# Designing a nanobody against YoeB

The target is a bacterial protein, the putative mRNA interferase YoeB.

Target sequence: MKTKQRESVFQPEFREDLRYWVETDRKIALRVLDLVEAIMREPFSGIGKPEPLKYLASGTWSRRLTQEHRIVYLVRDDRIDFLQARYHY

Starting nanobody: QVQLQESGGGLVQPGGSLRLSCAASGFDFKKVFMNWVRQAPGEGREWVSSITPKRGYSYYADSVKGRFTIARDNVKNTLYLLMDSLKSDDTAVYYCARLDLRALSAPDPSLSWGQGTQVTVSS

Folding the sequences together gives this model.
Amino acid sequence: MKTKQRESVFQPEFREDLRYWVETDRKIALRVLDLVEAIMREPFSGIGKPEPLKYLASGTWSRRLTQEHRIVYLVRDDRIDFLQARYHY
Amino acid sequence: QVQLQESGGGLVQPGGSLRLSCAASGFDFKKVFMNWVRQAPGEGREWVSSITPKRGYSYYADSVKGRFTIARDNVKNTLYLLMDSLKSDDTAVYYCARLDLRALSAPDPSLSWGQGTQVTVSS
Repeated sequence: MKTKQRESVFQPEFREDLRYWVETDRKIALRVLDLVEAIMREPFSGIGKPEPLKYLASGTWSRRLTQEHRIVYLVRDDRIDFLQARYHY
Repeated sequence: QVQLQESGGGLVQPGGSLRLSCAASGFDFKKVFMNWVRQAPGEGREWVSSITPKRGYSYYADSVKGRFTIARDNVKNTLYLLMDSLKSDDTAVYYCARLDLRALSAPDPSLSWGQGTQVTVSS
């Protein structure tokens, strides 16, 4: 078994988005955390319809959080950077 | 409406430097993931660099790491790419792009694009 242990890195915008969901809709905040765990376990498949994002760094993906919002993350060899968890106008 | 306008391209000798600018309007620039992508003649578009919102964490393609610097000015709503030690392989149209997850059905569903600015590195 080829196991890469990755660290999870929550970038500041992701932390602000999570705070927003904690303050406005607890179910969505919990879903963010569920998606984080699913991503850390299997970054390229699983819940939330994982999709690679074209024309960004290789390893940049999204998952559906709600109909309007997605989690955006970047998979690297040694870590996964969580970039965003809310659509910003 | 979202508008992105690149400038600062030109003709430069190998080893030279350029600073590209991208003026942004129609969205809350400081809260948006911003990117530089380039397209060489006859090639597909290639990611160059990204900067996260606000003061930003910067990411670079291996081919430009150590030579290019991405920066943002959230007061002027302007994205920059400072390019040093330019090589002929850097010749391309350089595009400023923002992440737009609502445009999933468009030809470039993850990004909104500017018109581009040409950089030519030739002796």

The site combines a hydrophobic patch (target L53, Y55, L56, V72, L74 and L83), a polar stretch (Q11, E13 and E16) and the aromatic C-terminal tail (Y87, H88 and Y89). All three CDR loops of the binder and part of its framework meet this surface. Numbering is sequential along each chain, with no antibody scheme.

Every structure and binding outcome here is computed, and none is measured. Each variant is built on and compared with the baseline, the best design so far.

## Y59L

Y59L, in CDR2, leaves predicted affinity about level. The tyrosine hydrogen-bonds to target Q11 and D81 and rests against L74. Leucine keeps only the L74 contact, while binder Y57 gains a hydrogen bond to target R79, which may compensate. The starting design remains the baseline.

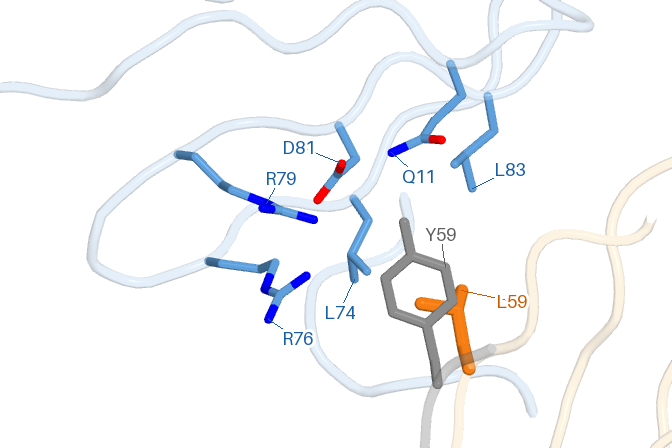
Y59L near target Q11, L74 and D81, with the old side chain gray, the new one orange and target residues blue. Dashes in these pictures mark polar contacts in a single prediction; the description keeps to bonds found in a majority of the models.

## K31H/L101F

Predicted affinity rises with K31H/L101F. In CDR1, histidine lies against target H88, as lysine does. In CDR3, phenylalanine retains leucine's contacts with target L53, R70 and V72 and also reaches S62. Binder R98 gains a hydrogen bond to the backbone of target H88.

The larger ring may fill this surface better, but neither mutation is tested alone. The pair becomes the baseline.

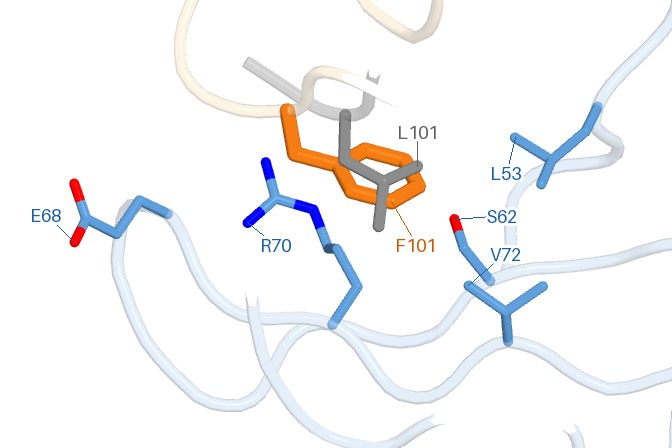
L101F among target L53, S62, R70 and V72.

## K54L

K54L, in CDR2, is computed to be favorable. Lysine forms a salt bridge with target E16, whereas leucine lies across P12, E13 and E16. New hydrogen bonds join binder H31 to target E13 and binder T52 to target Q11.

A salt bridge does not always repay the cost of stripping water from its charges, which may be the case here. K54L is carried forward.

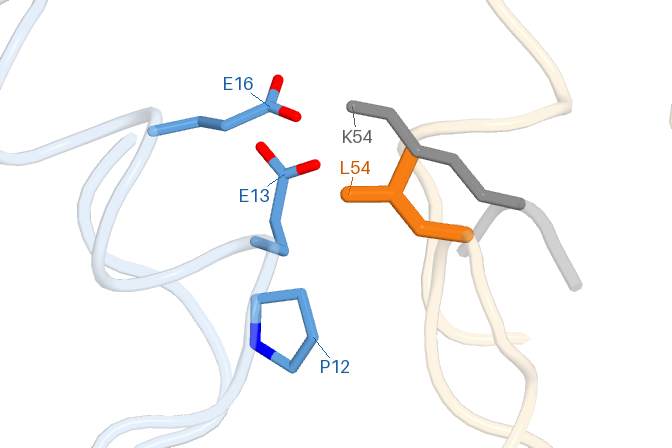
K54L beside target P12, E13 and E16.

## L54S/S105N

With L54S/S105N, computed binding hardly moves. Serine only grazes target P12 and E13, and CDR3 position 105 has no lasting contact before or after. The hydrogen bonds just gained by binder H31 and T52 disappear, while binder R98 gains one to target Y87.

Unless S105N hides a loss, the benefit of K54L may owe more to removing lysine than to leucine's packing. The baseline stands.

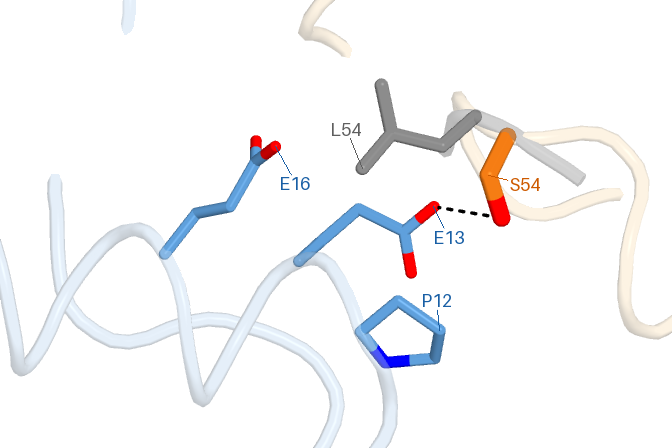
L54S beside target P12, E13 and E16.

## P109G

P109G makes little difference to the modelled interaction. Neither residue at this CDR3 position holds a target contact. Binder D100 loses its packing against target Y87, apparently at little cost. Proline stays.

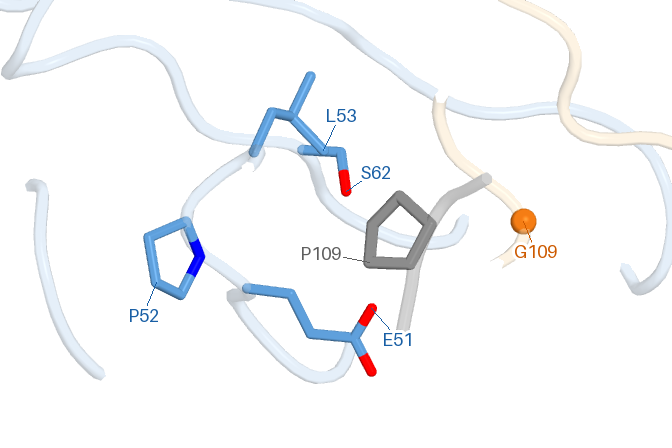
P109G with target E51, P52, L53 and S62.

## T52L

The modelled interaction gets stronger with T52L, in CDR2. Threonine's hydrogen bond to target Q11 gives way to leucine packing against Q11 and L83. Binder Y59 also loses its bond to Q11, but binder Y57 gains a backbone hydrogen bond to that residue, and binder F33 reaches target V72.

Leucine plausibly extends the nonpolar contact around target L83. T52L joins K31H/K54L/L101F in the baseline.

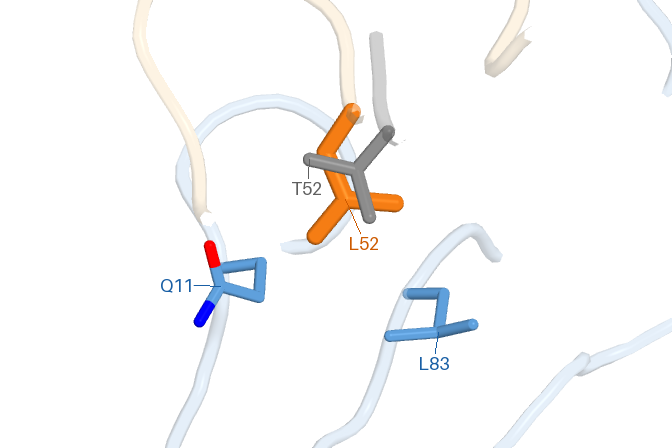
T52L next to target Q11 and L83.

## R102S

R102S, in CDR3, is computed to be roughly neutral. Arginine hydrogen-bonds to target Y87 and lies against Y87 and Y89, while serine engages neither. The contacts do not explain why this loss is tolerated. The baseline keeps arginine.

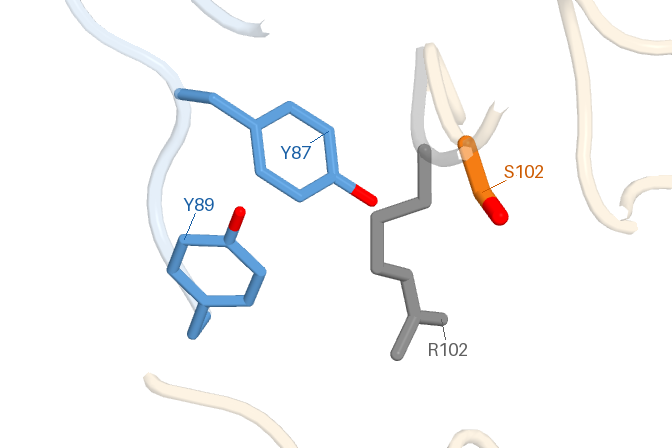
R102S with target Y87 and Y89.

## G56H

Predicted affinity falls with G56H. This CDR2 glycine brushes target Q11 and P12, but histidine finds no steady partner. Binder Y57 loses its backbone hydrogen bond to target Q11, and binder H31 lets go of target E13, although binder L52, L54 and Y59 gain contacts.

These scattered changes suggest that the loop settles differently once position 56 has a side chain. The mutation is dropped.

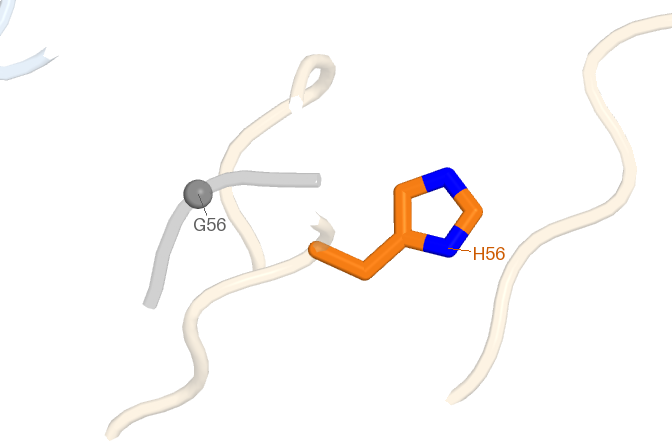
G56H, with the old binder laid onto the new pose and no target residue close enough to draw.

## D28S

Computed binding holds steady with D28S, in CDR1. Both residues make a backbone-to-backbone hydrogen bond with target Y89, and serine adds another bond to that residue's backbone. A contact made through the main chain probably depends little on the side chain. D28 is retained.

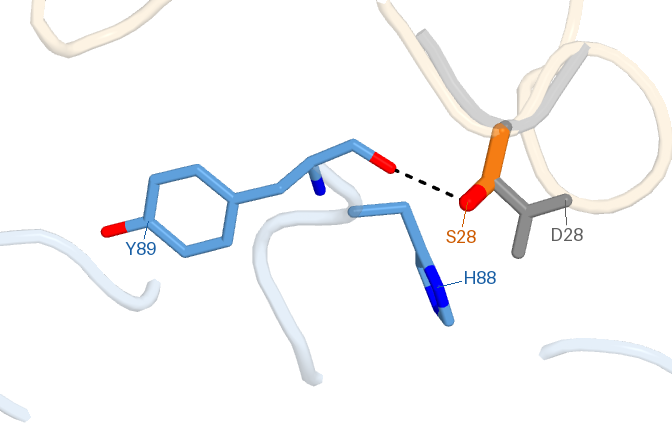
D28S near target H88 and Y89.

## G56A

G56A is computed to be unfavorable. Alanine lacks glycine's light touch on target Q11 and P12. Binder Y57 loses both its packing and its backbone hydrogen bond with Q11, while binder Y59 picks up target R76.

Since even a methyl group is costly, the loop may need a backbone shape that only glycine adopts easily. Glycine stays.

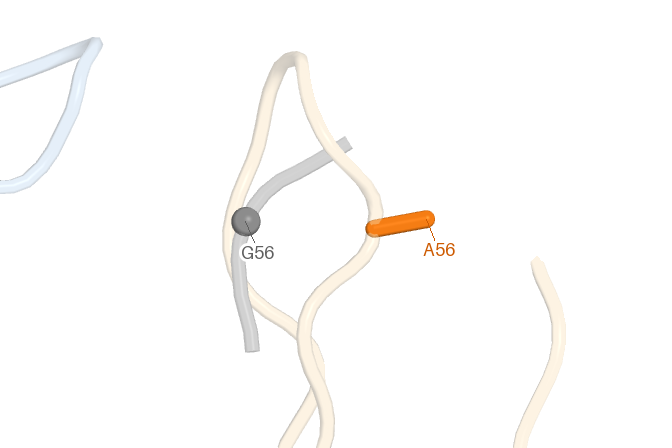
G56A, with the old binder superimposed on the new pose and no target residue within drawing range.

## L104I

Predicted affinity is essentially unchanged by L104I. In the current baseline this CDR3 leucine has no persistent target contact, and isoleucine merely skims target Q67. Swapping similar side chains at the rim seems to matter little, and the baseline is kept.

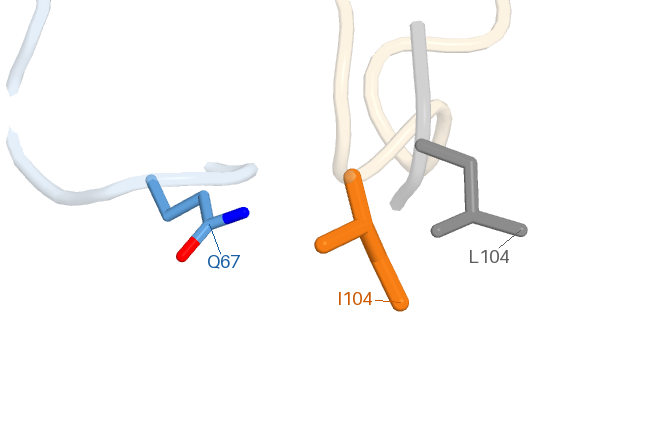
L104I near target Q67.

## P109G on the T52L baseline

In this background, P109G leaves computed binding about where it was. Position 109 again has no stable target contact with either residue. Binder Y57 gains packing against target V9, and binder R102 loses its hydrogen bond to target Y87. The variant is not adopted.

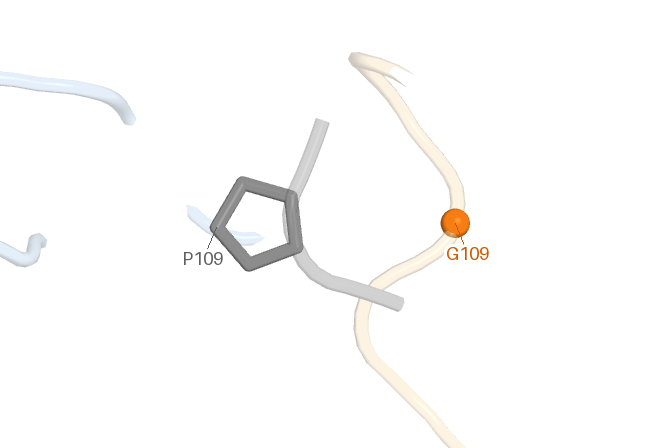
P109G, with the old binder overlaid on the new pose and no target residue near enough to show.

## R98Y

Computed binding goes down sharply with R98Y, in CDR3. Arginine rests against target Y87 and hydrogen-bonds to the backbone of H88, and tyrosine does neither. Binder Y57 also loses its backbone bond to target Q11. New packing by binder D28, F33 and R55 does not make up the difference.

Arginine's long, flexible side chain probably helps secure the target's tail in a way that a rigid ring cannot. R98 remains.

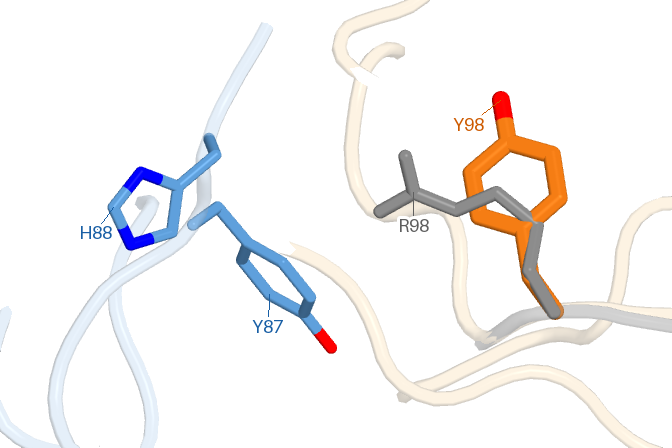
R98Y beside target Y87 and H88.

## Y57E

Y57E, in CDR2, has no clear effect on predicted affinity. Glutamate preserves tyrosine's packing and backbone hydrogen bond with target Q11, adds another bond to Q11, and forms salt bridges with R76 and R79. However, it sits near the negative target D81, and binder R102 loses hold of target Y87. Gains and losses may cancel, and the baseline is unchanged.

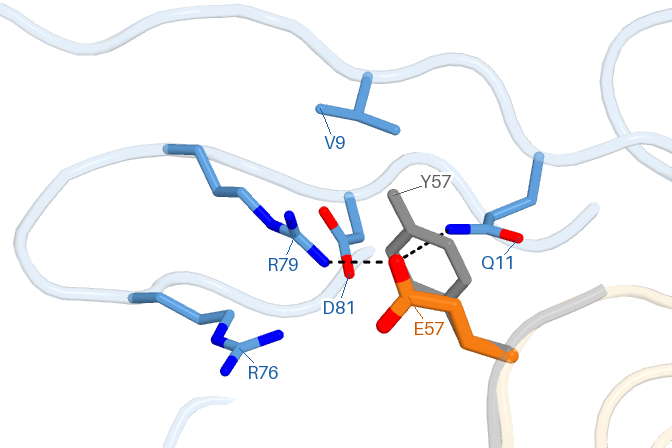
Y57E among target Q11, R76, R79 and D81.

## G56K/L99M

The modelled interaction gets much weaker with G56K/L99M. Lysine loses glycine's faint contact with target Q11 and P12. In CDR3, methionine keeps leucine's contacts with target L56 and V72 but loses L53. Binder H31 parts from target E13 and binder L52 from target L83, though binder L54 and R55 gain contacts.

The other replacements of G56 make lysine a likely contributor, but the share due to L99M is unknown. Neither mutation is kept.

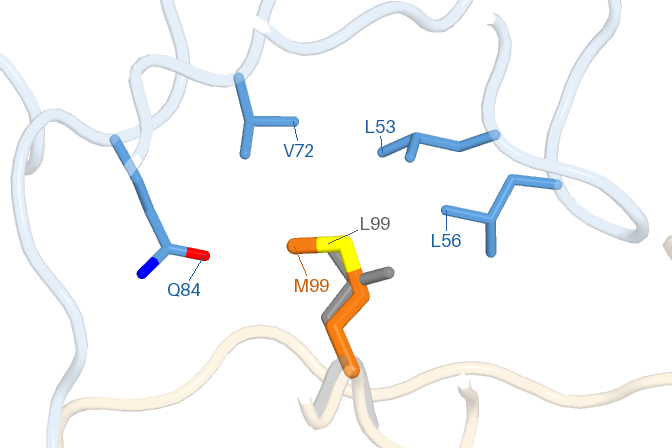
L99M with target L53, L56, V72 and Q84.

## Y59H

Y59H is computed to be close to neutral. Histidine still meets target L74 but lacks tyrosine's hydrogen bond to D81, echoing Y59L. Binder Y57 trades its backbone bond to target Q11 for a bond to R76, so losing that backbone bond is probably not the whole explanation for the G56 results. Tyrosine stays.

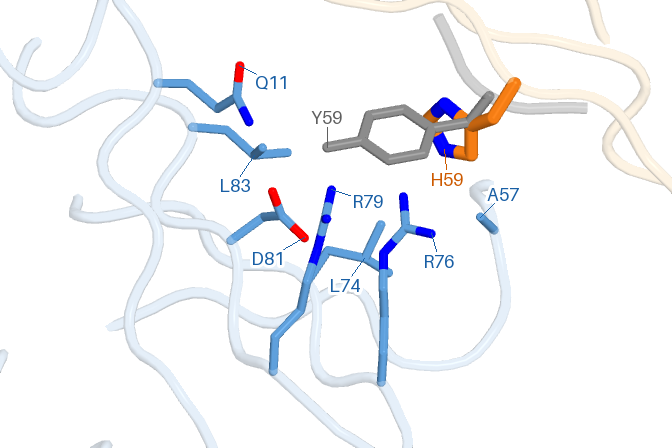
Y59H near target Q11, L74, R76 and D81.

## D108I

D108I barely shifts computed binding. In this baseline, neither aspartate nor isoleucine at this CDR3 position engages the target steadily, which may be why so large a chemical change is tolerated. It is not carried forward.

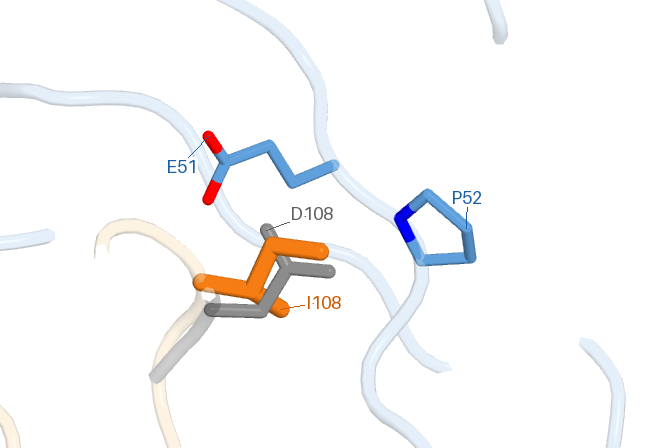
D108I with target E51 and P52.

## The final design

The best design is K31H/T52L/K54L/L101F. Its predicted affinity is far above that of the starting nanobody, and its interface is modelled with confidence.

Final sequence: QVQLQESGGGLVQPGGSLRLSCAASGFDFKHVFMNWVRQAPGEGREWVSSILPLRGYSYYADSVKGRFTIARDNVKNTLYLLMDSLKSDDTAVYYCARLDFRALSAPDPSLSWGQGTQVTVSS

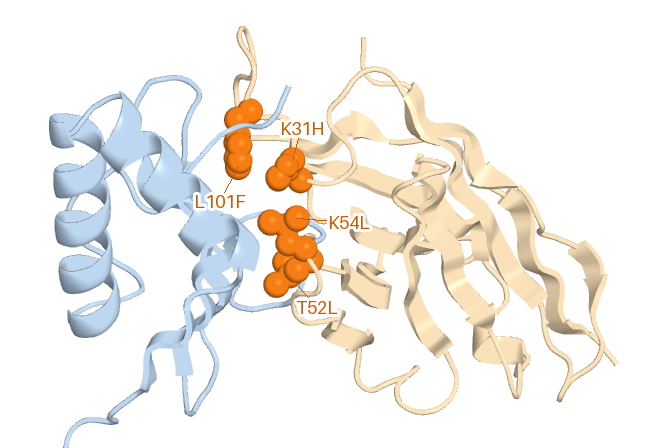
The final complex, with the target pale blue, the binder pale orange and the side chains of K31H/T52L/K54L/L101F as orange spheres.

## What this target wants from a binder

The predictions favor nonpolar and aromatic side chains over the target's hydrophobic patch. Binder F33, L99 and F101 gather around target V72, while binder W47, L111 and W113 cover the loop carrying target Y55 and L56. Leucine is preferred to threonine at binder position 52, against target Q11 and L83. Binder F101 and H31 are supported only as a pair. At binder position 54, an uncharged residue appears preferable to lysine, despite the nearby target glutamates.

The models also favor glycine at binder position 56, probably for loop shape, and arginine at 98, where it can hydrogen-bond to the target's tail. They argue against adding a side chain at 56, placing tyrosine at 98, or combining G56K with L99M. Binder positions 28, 57, 59, 102, 104, 108 and 109 tolerate the mutations tried, and extra polar contacts at 28 and 57 bring no clear gain in predicted affinity.